Designing a minibinder for a FlgN family protein

The target is a FlgN family protein from Cellulosilyticum lentocellum.

Target sequence: MRRELLEKLLELTKRQEQSIMQSEIDEVINLLEEKQRVMDEIDELNKREHKELSDEEKAILASIQELDEKNRKQFNLELENTKEELRKMRQFKQRDDYYTNPYSQTQEEGLFIDKK

Starting binder sequence: MSERNRRRLELLRRLLRLVELAEKAQELAEQRKANGDPLGPKILFSPEYDSPEYTIPAIEEEIPELA

Here is the predicted structure of the unmutated complex.
């Protein structure tokens, strides 16, 4: 019973790995919610049964923890990469506005509509 | 719509989903910690997130259909 729930957690975590690699972030969120429900079931079992983890259960738990850490690092990389691309796009937009400003070529008073 | 603006909107939508995941994971981790979680937050996916310039409201404001 507990072993099967731990194996389910590992399965869900493996699916999160694949979803992160495929940038299917909504699926990562859904899997996180499924993991929460499985963890709640394990917590209820542990309240009724004060049984030590077997060596097999410890190995499964260690595999979950290692993969979760890998997934967290990969997610943080995707987050930082996305933020960096957006920052670069803001820099290019500022440069384009500067070089394409038509008032710099004429004596006509260039009226900038200054909002903010 | 220009290709550059389309790419920008794609990145903003991706960022919104990534931030939503981070906030959801953080919320779930805090709930489990408050309940004395025996499995601990290490099992629940809990990304580190610290980006004051990219909050959900700020990102949504830049996406026309969500603004």
């Amino acid at each position: 019973m507990r072993r099967e729930l731990l194996e389910k957690l590992l399965e869900l975590t493996k699916r999160q790995e694949q979803s992160i690699m495929q940038s299917e972030i909504d699926e990562v969120i859904n899997l996180l919610e499924e993991k929460q429900r499985v963890m709640d079931e394990i917590d209820e079992l542990n309240k009724r049964e004060h049984k030590e983890l077997s060596d097999e259960e410890k190995a499964i738990l260690a595999s979950i923890q290692e993969l979760d850490e890998k997934n967290r690092k990969q997610f943080n990389l995707e987050l930082e990469n996305t933020k960096e691309e957006l920052r670069k796009m803001r820099q290019f937009k500022q440069r384009d506005d500067y070089y394409t400003n038509p008032y710099s070529q004429t004596q006509e008073e260039g009226l900038f509509i200054d909002k903010k | 719509m220009s290709e550059r603006n389309r790419r920008r909107l794609e990145l903003l939508r991706r960022l919104l989903r990534l931030v939503e995941l981070a906030e959801k994971a953080q919320e779930l981790a805090e709930q489990r910690k408050a309940n004395g979680d025996p499995l601990g937050p290490k099992i629940l996916f809990s990304p580190e997130y610290d980006s004051p310039e990219y909050t959900i409201p700020a990102i949504e404001e830049e996406i026309p259909e969500l603004a």

All structures and binding outcomes here are computed predictions, not measurements.

The first mutant changes binder arginine 32 to asparagine, aspartate 37 to histidine and phenylalanine 45 to valine. Is it a predicted upgrade or downgrade for binding?

Result: Neither; a sideways move, so the starting design remains the baseline. Asn32 trades salt bridges with target Asp40 and Asp43 for a hydrogen bond to target Gln36. Val45 keeps a backbone hydrogen bond to target Asp68 but loses the ring's packing around target Phe75. His37 removes a negative charge beside target Asp43 and contacts target Met39, which may offset those losses.

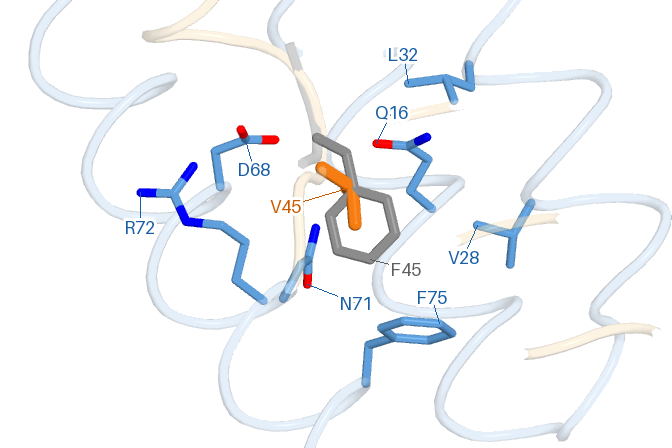
Phenylalanine 45 to valine near target Val28, Asp68 and Phe75, with the old side chain gray, the new one orange and target residues blue. Each close-up shows one of several predicted models, with close polar atoms joined by dashes; some don't hold up in repeat predictions, and the text doesn't count them.

Is the target predicted to be bound less tightly after changing binder valine 19 to tyrosine, leucine 28 to serine and glutamate 53 to tryptophan?

Result: Yes, less tightly. Tyr19 reaches target Leu79, but Ser28 gives up nonpolar contact with target Leu32 for a hydrogen bond to target Gln36. Trp53 rests against target Arg90 and cannot keep the salt bridge to target Arg87. The new contacts apparently do not repay the old.

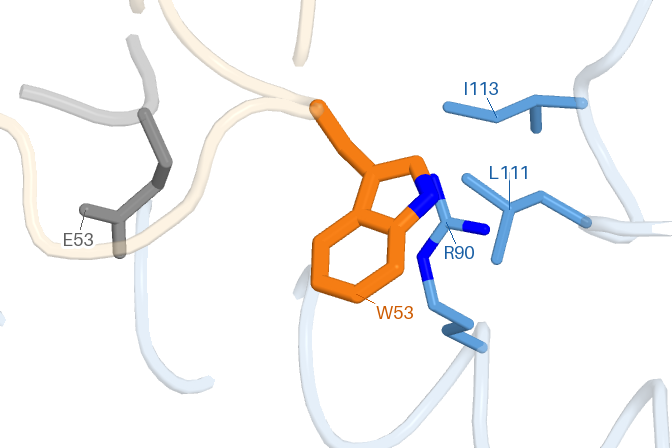
Glutamate 53 to tryptophan near target Arg90, Leu111 and Ile113, with the old binder overlaid on the new pose.

Is a mutant taking binder leucine 11 to lysine, leucine 39 to glutamine and tyrosine 54 to serine a predicted improvement or regression?

Result: A large regression. Lys11, in the first helix, forms a salt bridge with target Glu85 but leaves target Thr82. In the loop, Gln39 loses target Met39 and Ile42, while Ser54 loses target Lys83 and Leu86. Making side chains polar at both ends of the interface probably sacrifices too much hydrophobic contact.

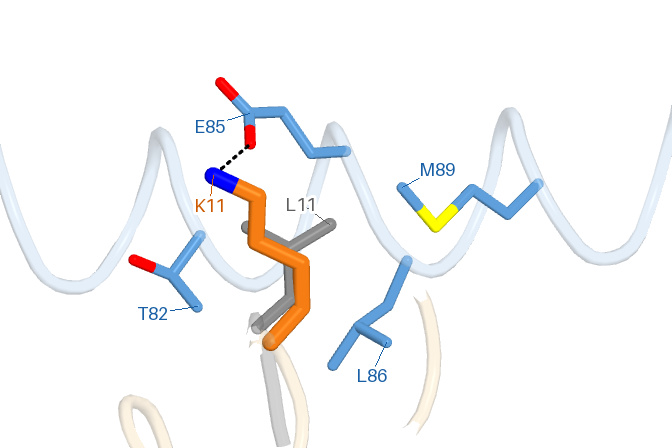
Leucine 11 to lysine beside target Thr82, Glu85, Leu86 and Met89.

Now binder arginine 4 goes to phenylalanine, lysine 42 to aspartate, phenylalanine 45 to methionine and tyrosine 54 to serine. Is this a predicted upgrade or downgrade?

Result: A downgrade. Phe4 lies against target Met89, Phe92 and Lys93 but loses a salt bridge to target Asp96. Asp42 makes a backbone hydrogen bond with target Arg72, and Met45 preserves the ring's contacts while adding target Ile20. Ser54 is a plausible culprit, since it again abandons target Leu86.

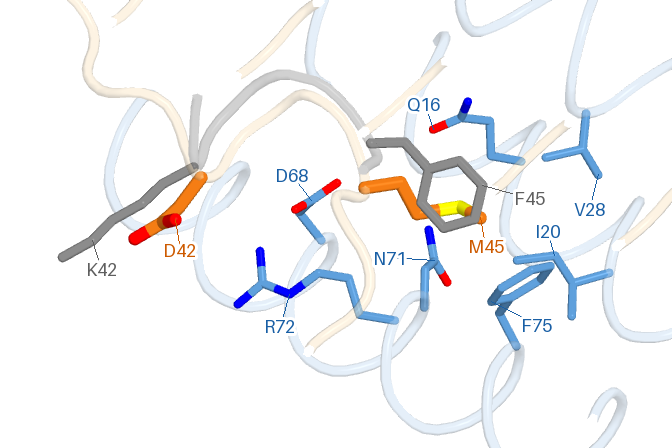
Phenylalanine 45 to methionine and lysine 42 to aspartate near target Ile20, Asp68, Arg72 and Phe75.

Will predicted binding be looser after changing binder arginine 4 to tyrosine, leucine 21 to valine, phenylalanine 45 to methionine and tyrosine 54 to phenylalanine?

Result: No, tighter, and this mutant becomes the baseline. Tyr4 keeps the hydrogen bond to the backbone of target Met89 and packs against that residue and target Lys93. Val21 retains leucine's partners, and Met45 still meets target Asn71, Arg72 and Phe75. Phe54 holds target Lys83 and Leu86 and adds target Arg90. Met45 also appeared in the preceding mutant, so the gain likely depends on its companions.

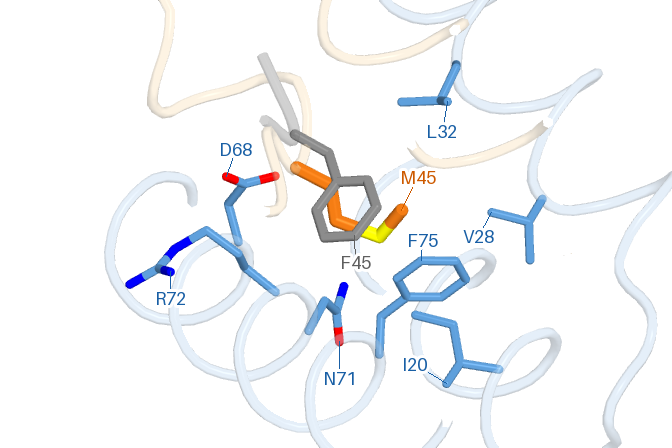
Phenylalanine 45 to methionine among target Val28, Asn71, Arg72 and Phe75.

Does changing binder isoleucine 43 to phenylalanine, serine 46 to alanine, proline 52 to aspartate and glutamate 61 to arginine give a predicted improvement or regression?

Result: An improvement, and all four substitutions carry forward. In the loop, Phe43 contacts target Leu61 and Gln65 as well as the baseline's partners, target Met39 and Ile64. Asp52 turns an idle position into salt bridges with target Lys83 and Arg87, despite lying near target Glu80. Ala46 only grazes the target and Arg61 makes no lasting contact, so the ring and the new acid are the likelier contributors.

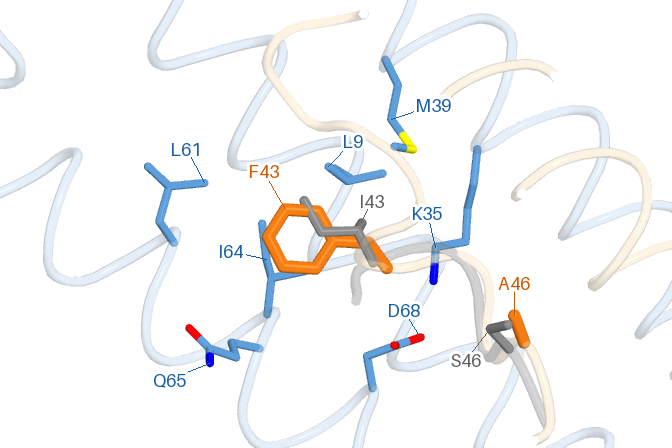
Isoleucine 43 to phenylalanine and serine 46 to alanine near target Met39, Leu61, Ile64 and Gln65.

Is taking binder tyrosine 4 to leucine, arginine 17 to asparagine and glutamate 53 to glutamine a predicted upgrade or downgrade?

Result: A downgrade. Leu4 still packs against target Met89 but cannot hydrogen bond to its backbone as tyrosine does. Asn17 keeps contact with target Ile25. Neutral Gln53 loses salt bridges to target Arg87 and Arg90, and binder Asp52 also lets go of Arg87, suggesting that this basic patch favors acidic partners.

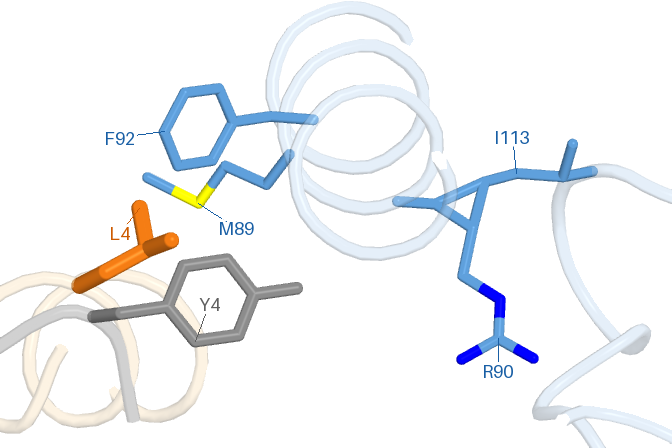
Tyrosine 4 to leucine near target Met89, Arg90 and Phe92.

Is the target expected to be held less tightly after changing binder glutamate 3 to glycine, leucine 15 to phenylalanine, arginine 17 to leucine and leucine 44 to isoleucine?

Result: Yes, much less tightly. Phe15 adds target Leu79 to leucine's contacts, and Leu17 stays on target Ile25. Gly3 remains off the interface, Ile44 loses target Leu32, and binder Asp52 parts from target Arg87. These contacts hardly explain so large a drop; a bulky ring at 15 or a helix-weakening glycine may disturb the fit.

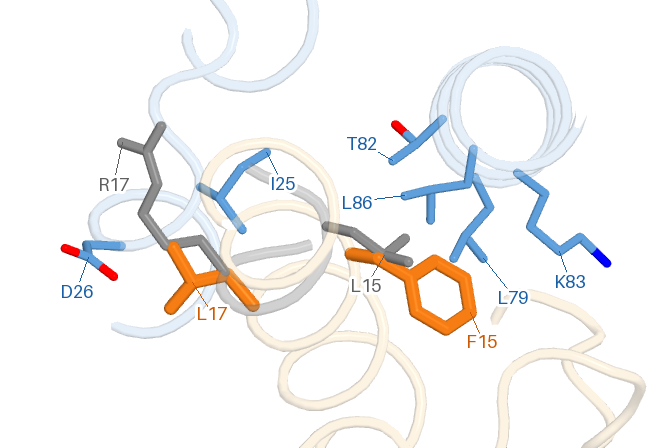
Leucine 15 to phenylalanine and arginine 17 to leucine near target Ile25, Leu79, Thr82 and Leu86.

Suppose binder leucine 18 goes to phenylalanine, arginine 32 to glycine, lysine 42 to leucine and glutamate 48 to asparagine. Is the prediction an improvement or a regression?

Result: A regression. Phe18 adds target Ile25 and Leu42 gains target Met39, while Asn48 stays peripheral. Gly32 loses all of arginine's contacts, including salt bridges to target Asp40 and Asp43. That may matter, although the first mutant lost those bridges without a net cost.

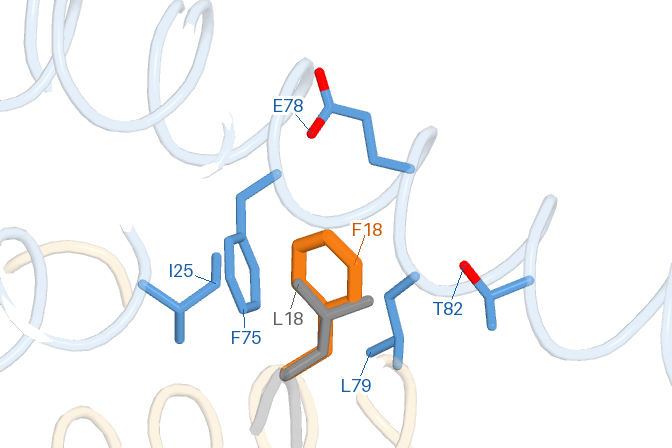
Leucine 18 to phenylalanine among target Ile25, Phe75, Glu78 and Leu79.

Are binder valine 21 to arginine, alanine 25 to serine, lysine 42 to tyrosine and phenylalanine 54 to tyrosine together a predicted upgrade or downgrade?

Result: A large downgrade. Arg21 keeps target Ile29 but loses target Phe75, Ser25 draws back from target Leu32, and binder Lys24 loses its salt bridge to target Glu33. Tyr42 does reach target Leu61, and Tyr54 hydrogen bonds to target Arg90. Placing charge and polarity against a hydrophobic stretch of the target probably outweighs both gains.

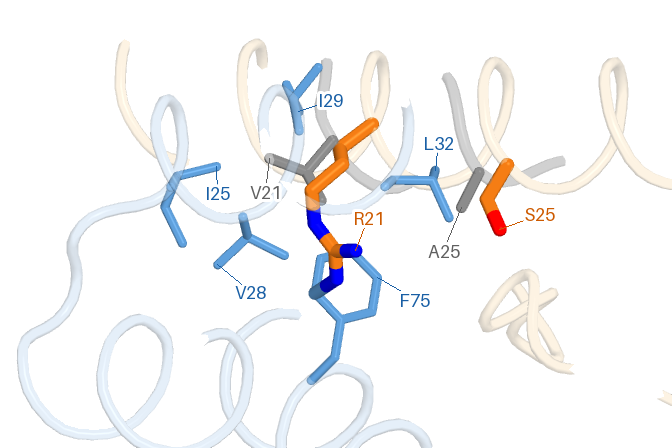
Valine 21 to arginine and alanine 25 to serine facing target Ile29, Leu32 and Phe75.

Will modelled binding weaken after changing binder leucine 15 to tyrosine, leucine 39 to tryptophan and methionine 45 to leucine?

Result: Yes, greatly. Tyr15 adds target Leu79, and Trp39 adds target Leu61 and a hydrogen bond to target Asp43. Leu45 shifts toward target Ile20 and Leu32, losing target Phe75 and the backbone bond to target Asp68. Both mutants with a ring at 15 fall sharply and break the bridge from binder Asp52 to target Arg87, hinting at crowding, though neither isolates that substitution.

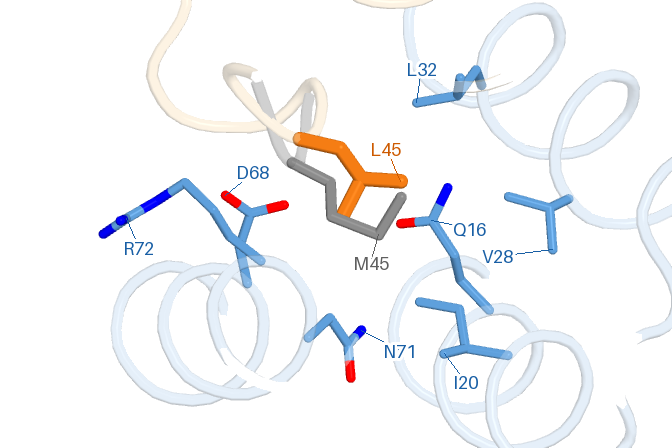
Methionine 45 to leucine near target Ile20, Leu32, Asp68 and Arg72.

Is a mutant with binder proline 38 to serine, phenylalanine 43 to isoleucine, methionine 45 to phenylalanine and phenylalanine 54 to tryptophan a predicted improvement or regression?

Result: A regression. Ser38 hydrogen bonds to target Asp43 and Asn46, and Phe45 adds target Ile20 and Leu32. Ile43 keeps its packing partners but loses the backbone bond to target Lys35, while Trp54 loses target Arg87. The contacts give no clear cause, though removing proline may loosen the loop.

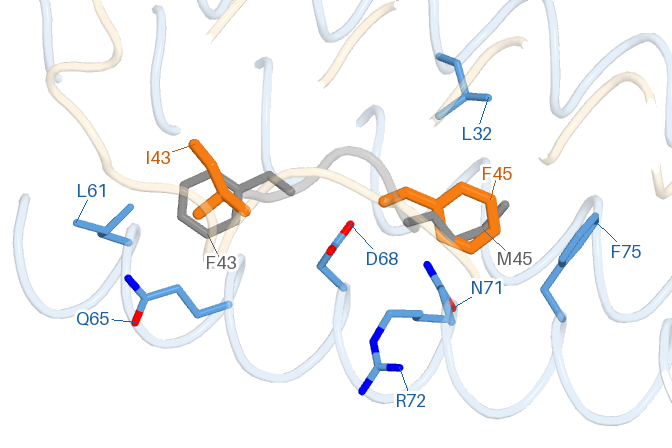
Methionine 45 to phenylalanine and phenylalanine 43 to isoleucine near target Leu32, Leu61, Gln65 and Phe75.

Next, binder glutamate 20 goes to lysine, glutamate 48 to aspartate and proline 64 to alanine. Is that a predicted upgrade or downgrade?

Result: An upgrade, and the new baseline. Lys20 only brushes target Ile29, Asp48 stays at the fringe of target Arg72, and Ala64, in the second helix, has no stable contact. Elsewhere, binder Arg8 gains packing and a hydrogen bond to the backbone of target Leu86, albeit near the positive target Arg90. The benefit seems indirect, and no single substitution can be credited.

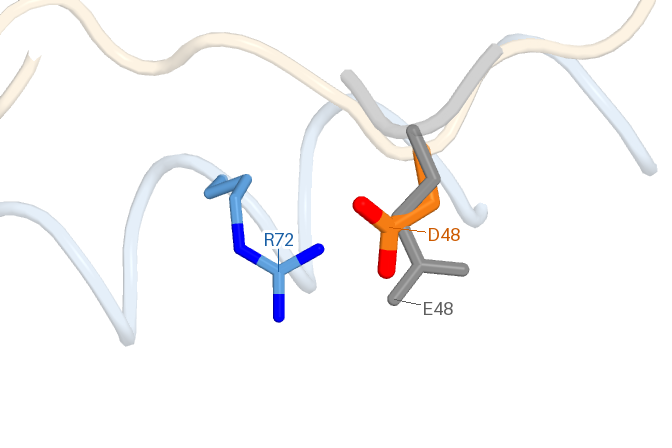
Glutamate 48 to aspartate beside target Arg72.

Is the target predicted to be bound less tightly after changing binder leucine 12 to glutamate, leucine 28 to tyrosine, aspartate 37 to serine and lysine 42 to valine?

Result: Yes, less tightly. Tyr28 adds target Glu33, Ser37 replaces charge repulsion with a hydrogen bond to target Asp43, and Val42 stays marginal. However, Glu12 sets a charge against hydrophobic target Leu86, and binder Arg8 loses its hold on that residue. Disturbing this patch is a plausible cost.

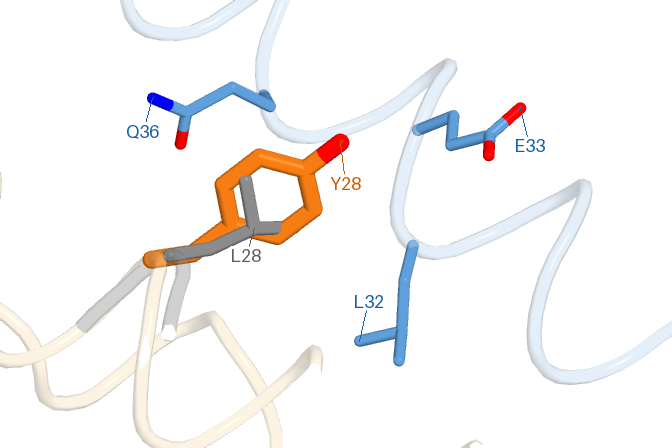
Leucine 28 to tyrosine beside target Leu32, Glu33 and Gln36.

Do binder serine 2 to glutamine, valine 19 to phenylalanine, alanine 22 to tyrosine and proline 47 to aspartate make for a predicted improvement or regression?

Result: A large regression. Phe19 and Tyr22 both press against target Leu79, and Tyr22 also reaches target Phe75 and Asn76. Neither Gln2 nor Asp47 holds a contact, and binder Met45 loses its backbone bond to target Asp68. Two large rings replacing small side chains may displace the loop, particularly without its proline.

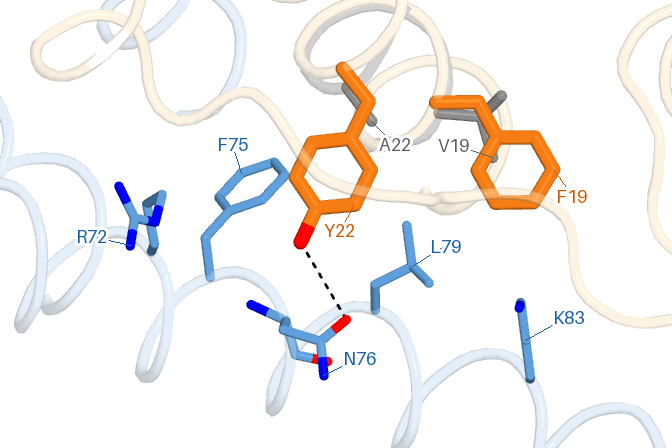
Alanine 22 to tyrosine and valine 19 to phenylalanine near target Phe75, Asn76, Leu79 and Lys83.

Is changing binder leucine 39 to isoleucine, phenylalanine 43 to isoleucine and leucine 44 to threonine a predicted upgrade or downgrade?

Result: A downgrade. Ile39 exchanges target Met39 and Ile42 for target Leu61, Ile43 exchanges that leucine for target Leu9, and Thr44 loses target Met39. All three new side chains branch close to the backbone, which may leave the loop less able to wrap around the target's methionine.

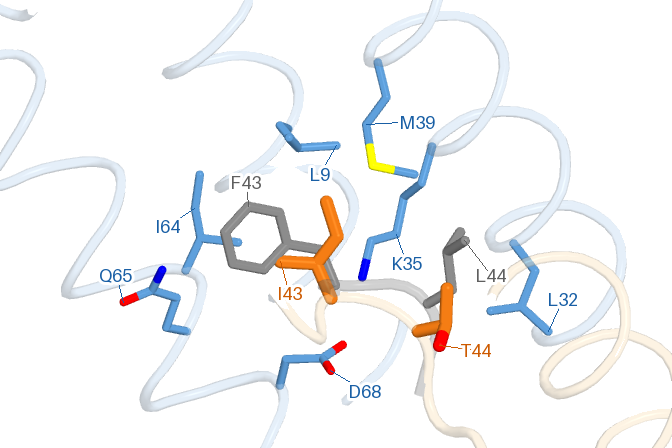
Phenylalanine 43 to isoleucine and leucine 44 to threonine near target Leu9, Met39, Ile64 and Asp68.

Will computed binding be weaker after changing binder alanine 25 to asparagine, lysine 33 to isoleucine, phenylalanine 54 to aspartate and leucine 66 to isoleucine?

Result: Yes, far weaker. Asn25 meets target Leu32, while Ile33 and Ile66 stay off the interface. Asp54 forms a salt bridge with target Lys83 but surrenders packing against target Leu86 and Arg87, and binder Arg8 also leaves Leu86. As with serine at 54, a small polar residue seems a poor replacement for the ring.

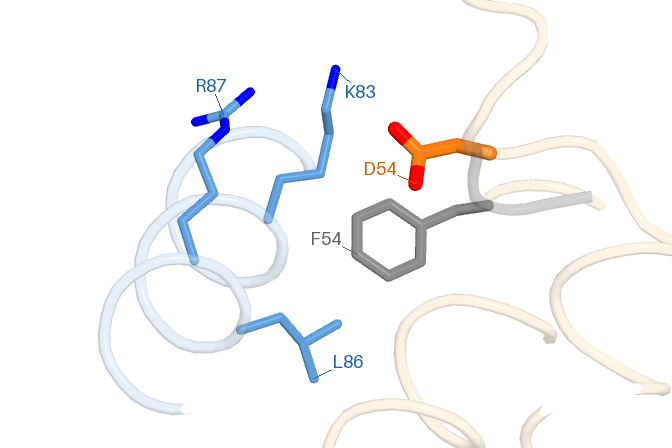
Phenylalanine 54 to aspartate beside target Lys83, Leu86 and Arg87.

Is taking binder leucine 11 to alanine, leucine 12 to aspartate, leucine 15 to valine and phenylalanine 43 to leucine a predicted improvement or regression?

Result: A large regression. Leu43 keeps the ring's partners and adds a backbone bond to target Asp68. In the helix, however, Ala11 loses target Glu85, Asp12 scarcely reaches target Leu86, and Val15 retains only target Thr82. Stripping this leucine cluster probably leaves Leu86 poorly covered.

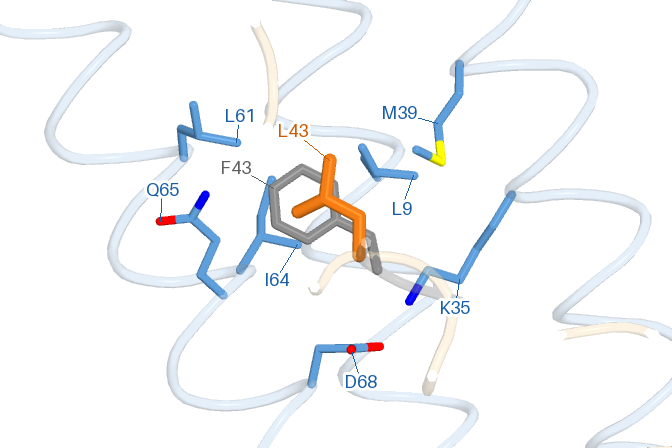
Phenylalanine 43 to leucine among target Met39, Leu61, Ile64 and Asp68.

With binder arginine 8 to glutamine, arginine 17 to isoleucine, arginine 32 to methionine and leucine 44 to methionine, is the prediction an upgrade or a downgrade?

Result: A large downgrade. Gln8 loses the hydrogen bond to target Leu86, and Met32 loses the bridges to target Asp40 and Asp43. Ile17 stays on target Ile25, while Met44 moves from target Met39 to target Lys35 and Gln36. Binder Pro38 and Leu39 also lose contacts, so both ends of the interface appear to loosen.

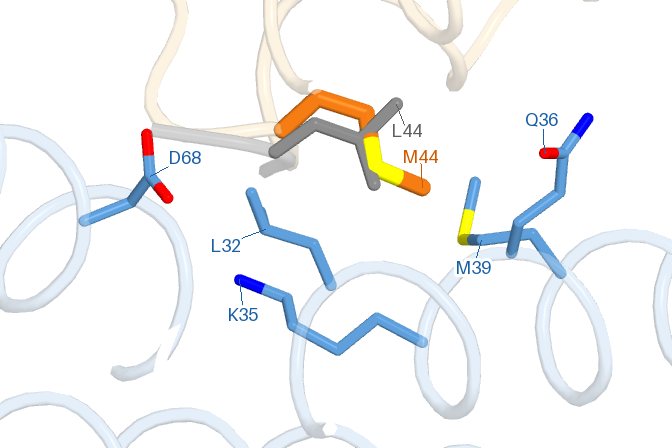
Leucine 44 to methionine near target Lys35, Gln36 and Met39.

The best design is the baseline completed by Lys20, Asp48 and Ala64. It also carries Tyr4, Val21, Phe43, Met45, Ala46, Asp52, Phe54 and Arg61, and is predicted to bind far better than the start, with a confidently modelled interface.

Final binder sequence: MSEYNRRRLELLRRLLRLVKVAEKAQELAEQRKANGDPLGPKFLMAPDYDSDEFTIPAIEREIAELA

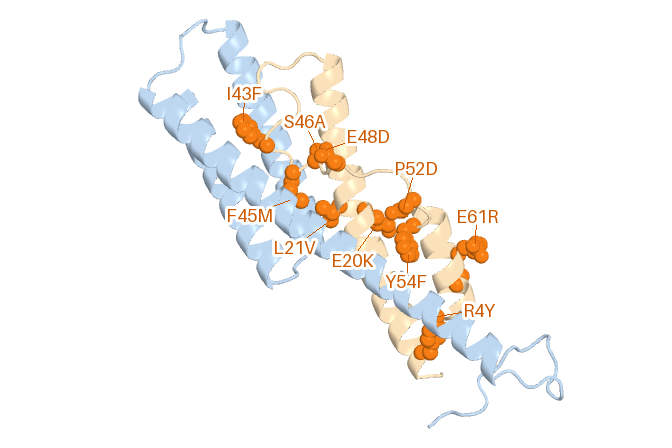
The final complex, with the target pale blue, the binder pale orange and side chains that differ from the start as orange spheres.

The predictions favor well-fitted hydrophobic side chains along the target's helices, though every substitution was tested alongside others. Around target Leu86 and Met89, they favor binder leucines at 11, 12 and 15, with Phe54 alongside and Tyr4 and Arg8 hydrogen bonding to the target backbone. Binder Leu18 and Val21 cover the patch formed by target Ile25, Ile29 and Phe75. In the binder's loop, Leu39, Phe43 and Leu44 surround target Met39, while Met45 packs against target Phe75 and bonds through its backbone to target Asp68.

Charges are favored where they find opposite partners: binder Asp52 and Glu53 near target Lys83 and Arg87, binder Lys24 near target Glu33, and binder Arg32 near target Asp40 and Asp43. The predictions argue against charged or small polar residues at binder positions 11, 12, 21 and 54, and against large rings at 15, 19 and 22, where extra contacts come with weaker predicted binding.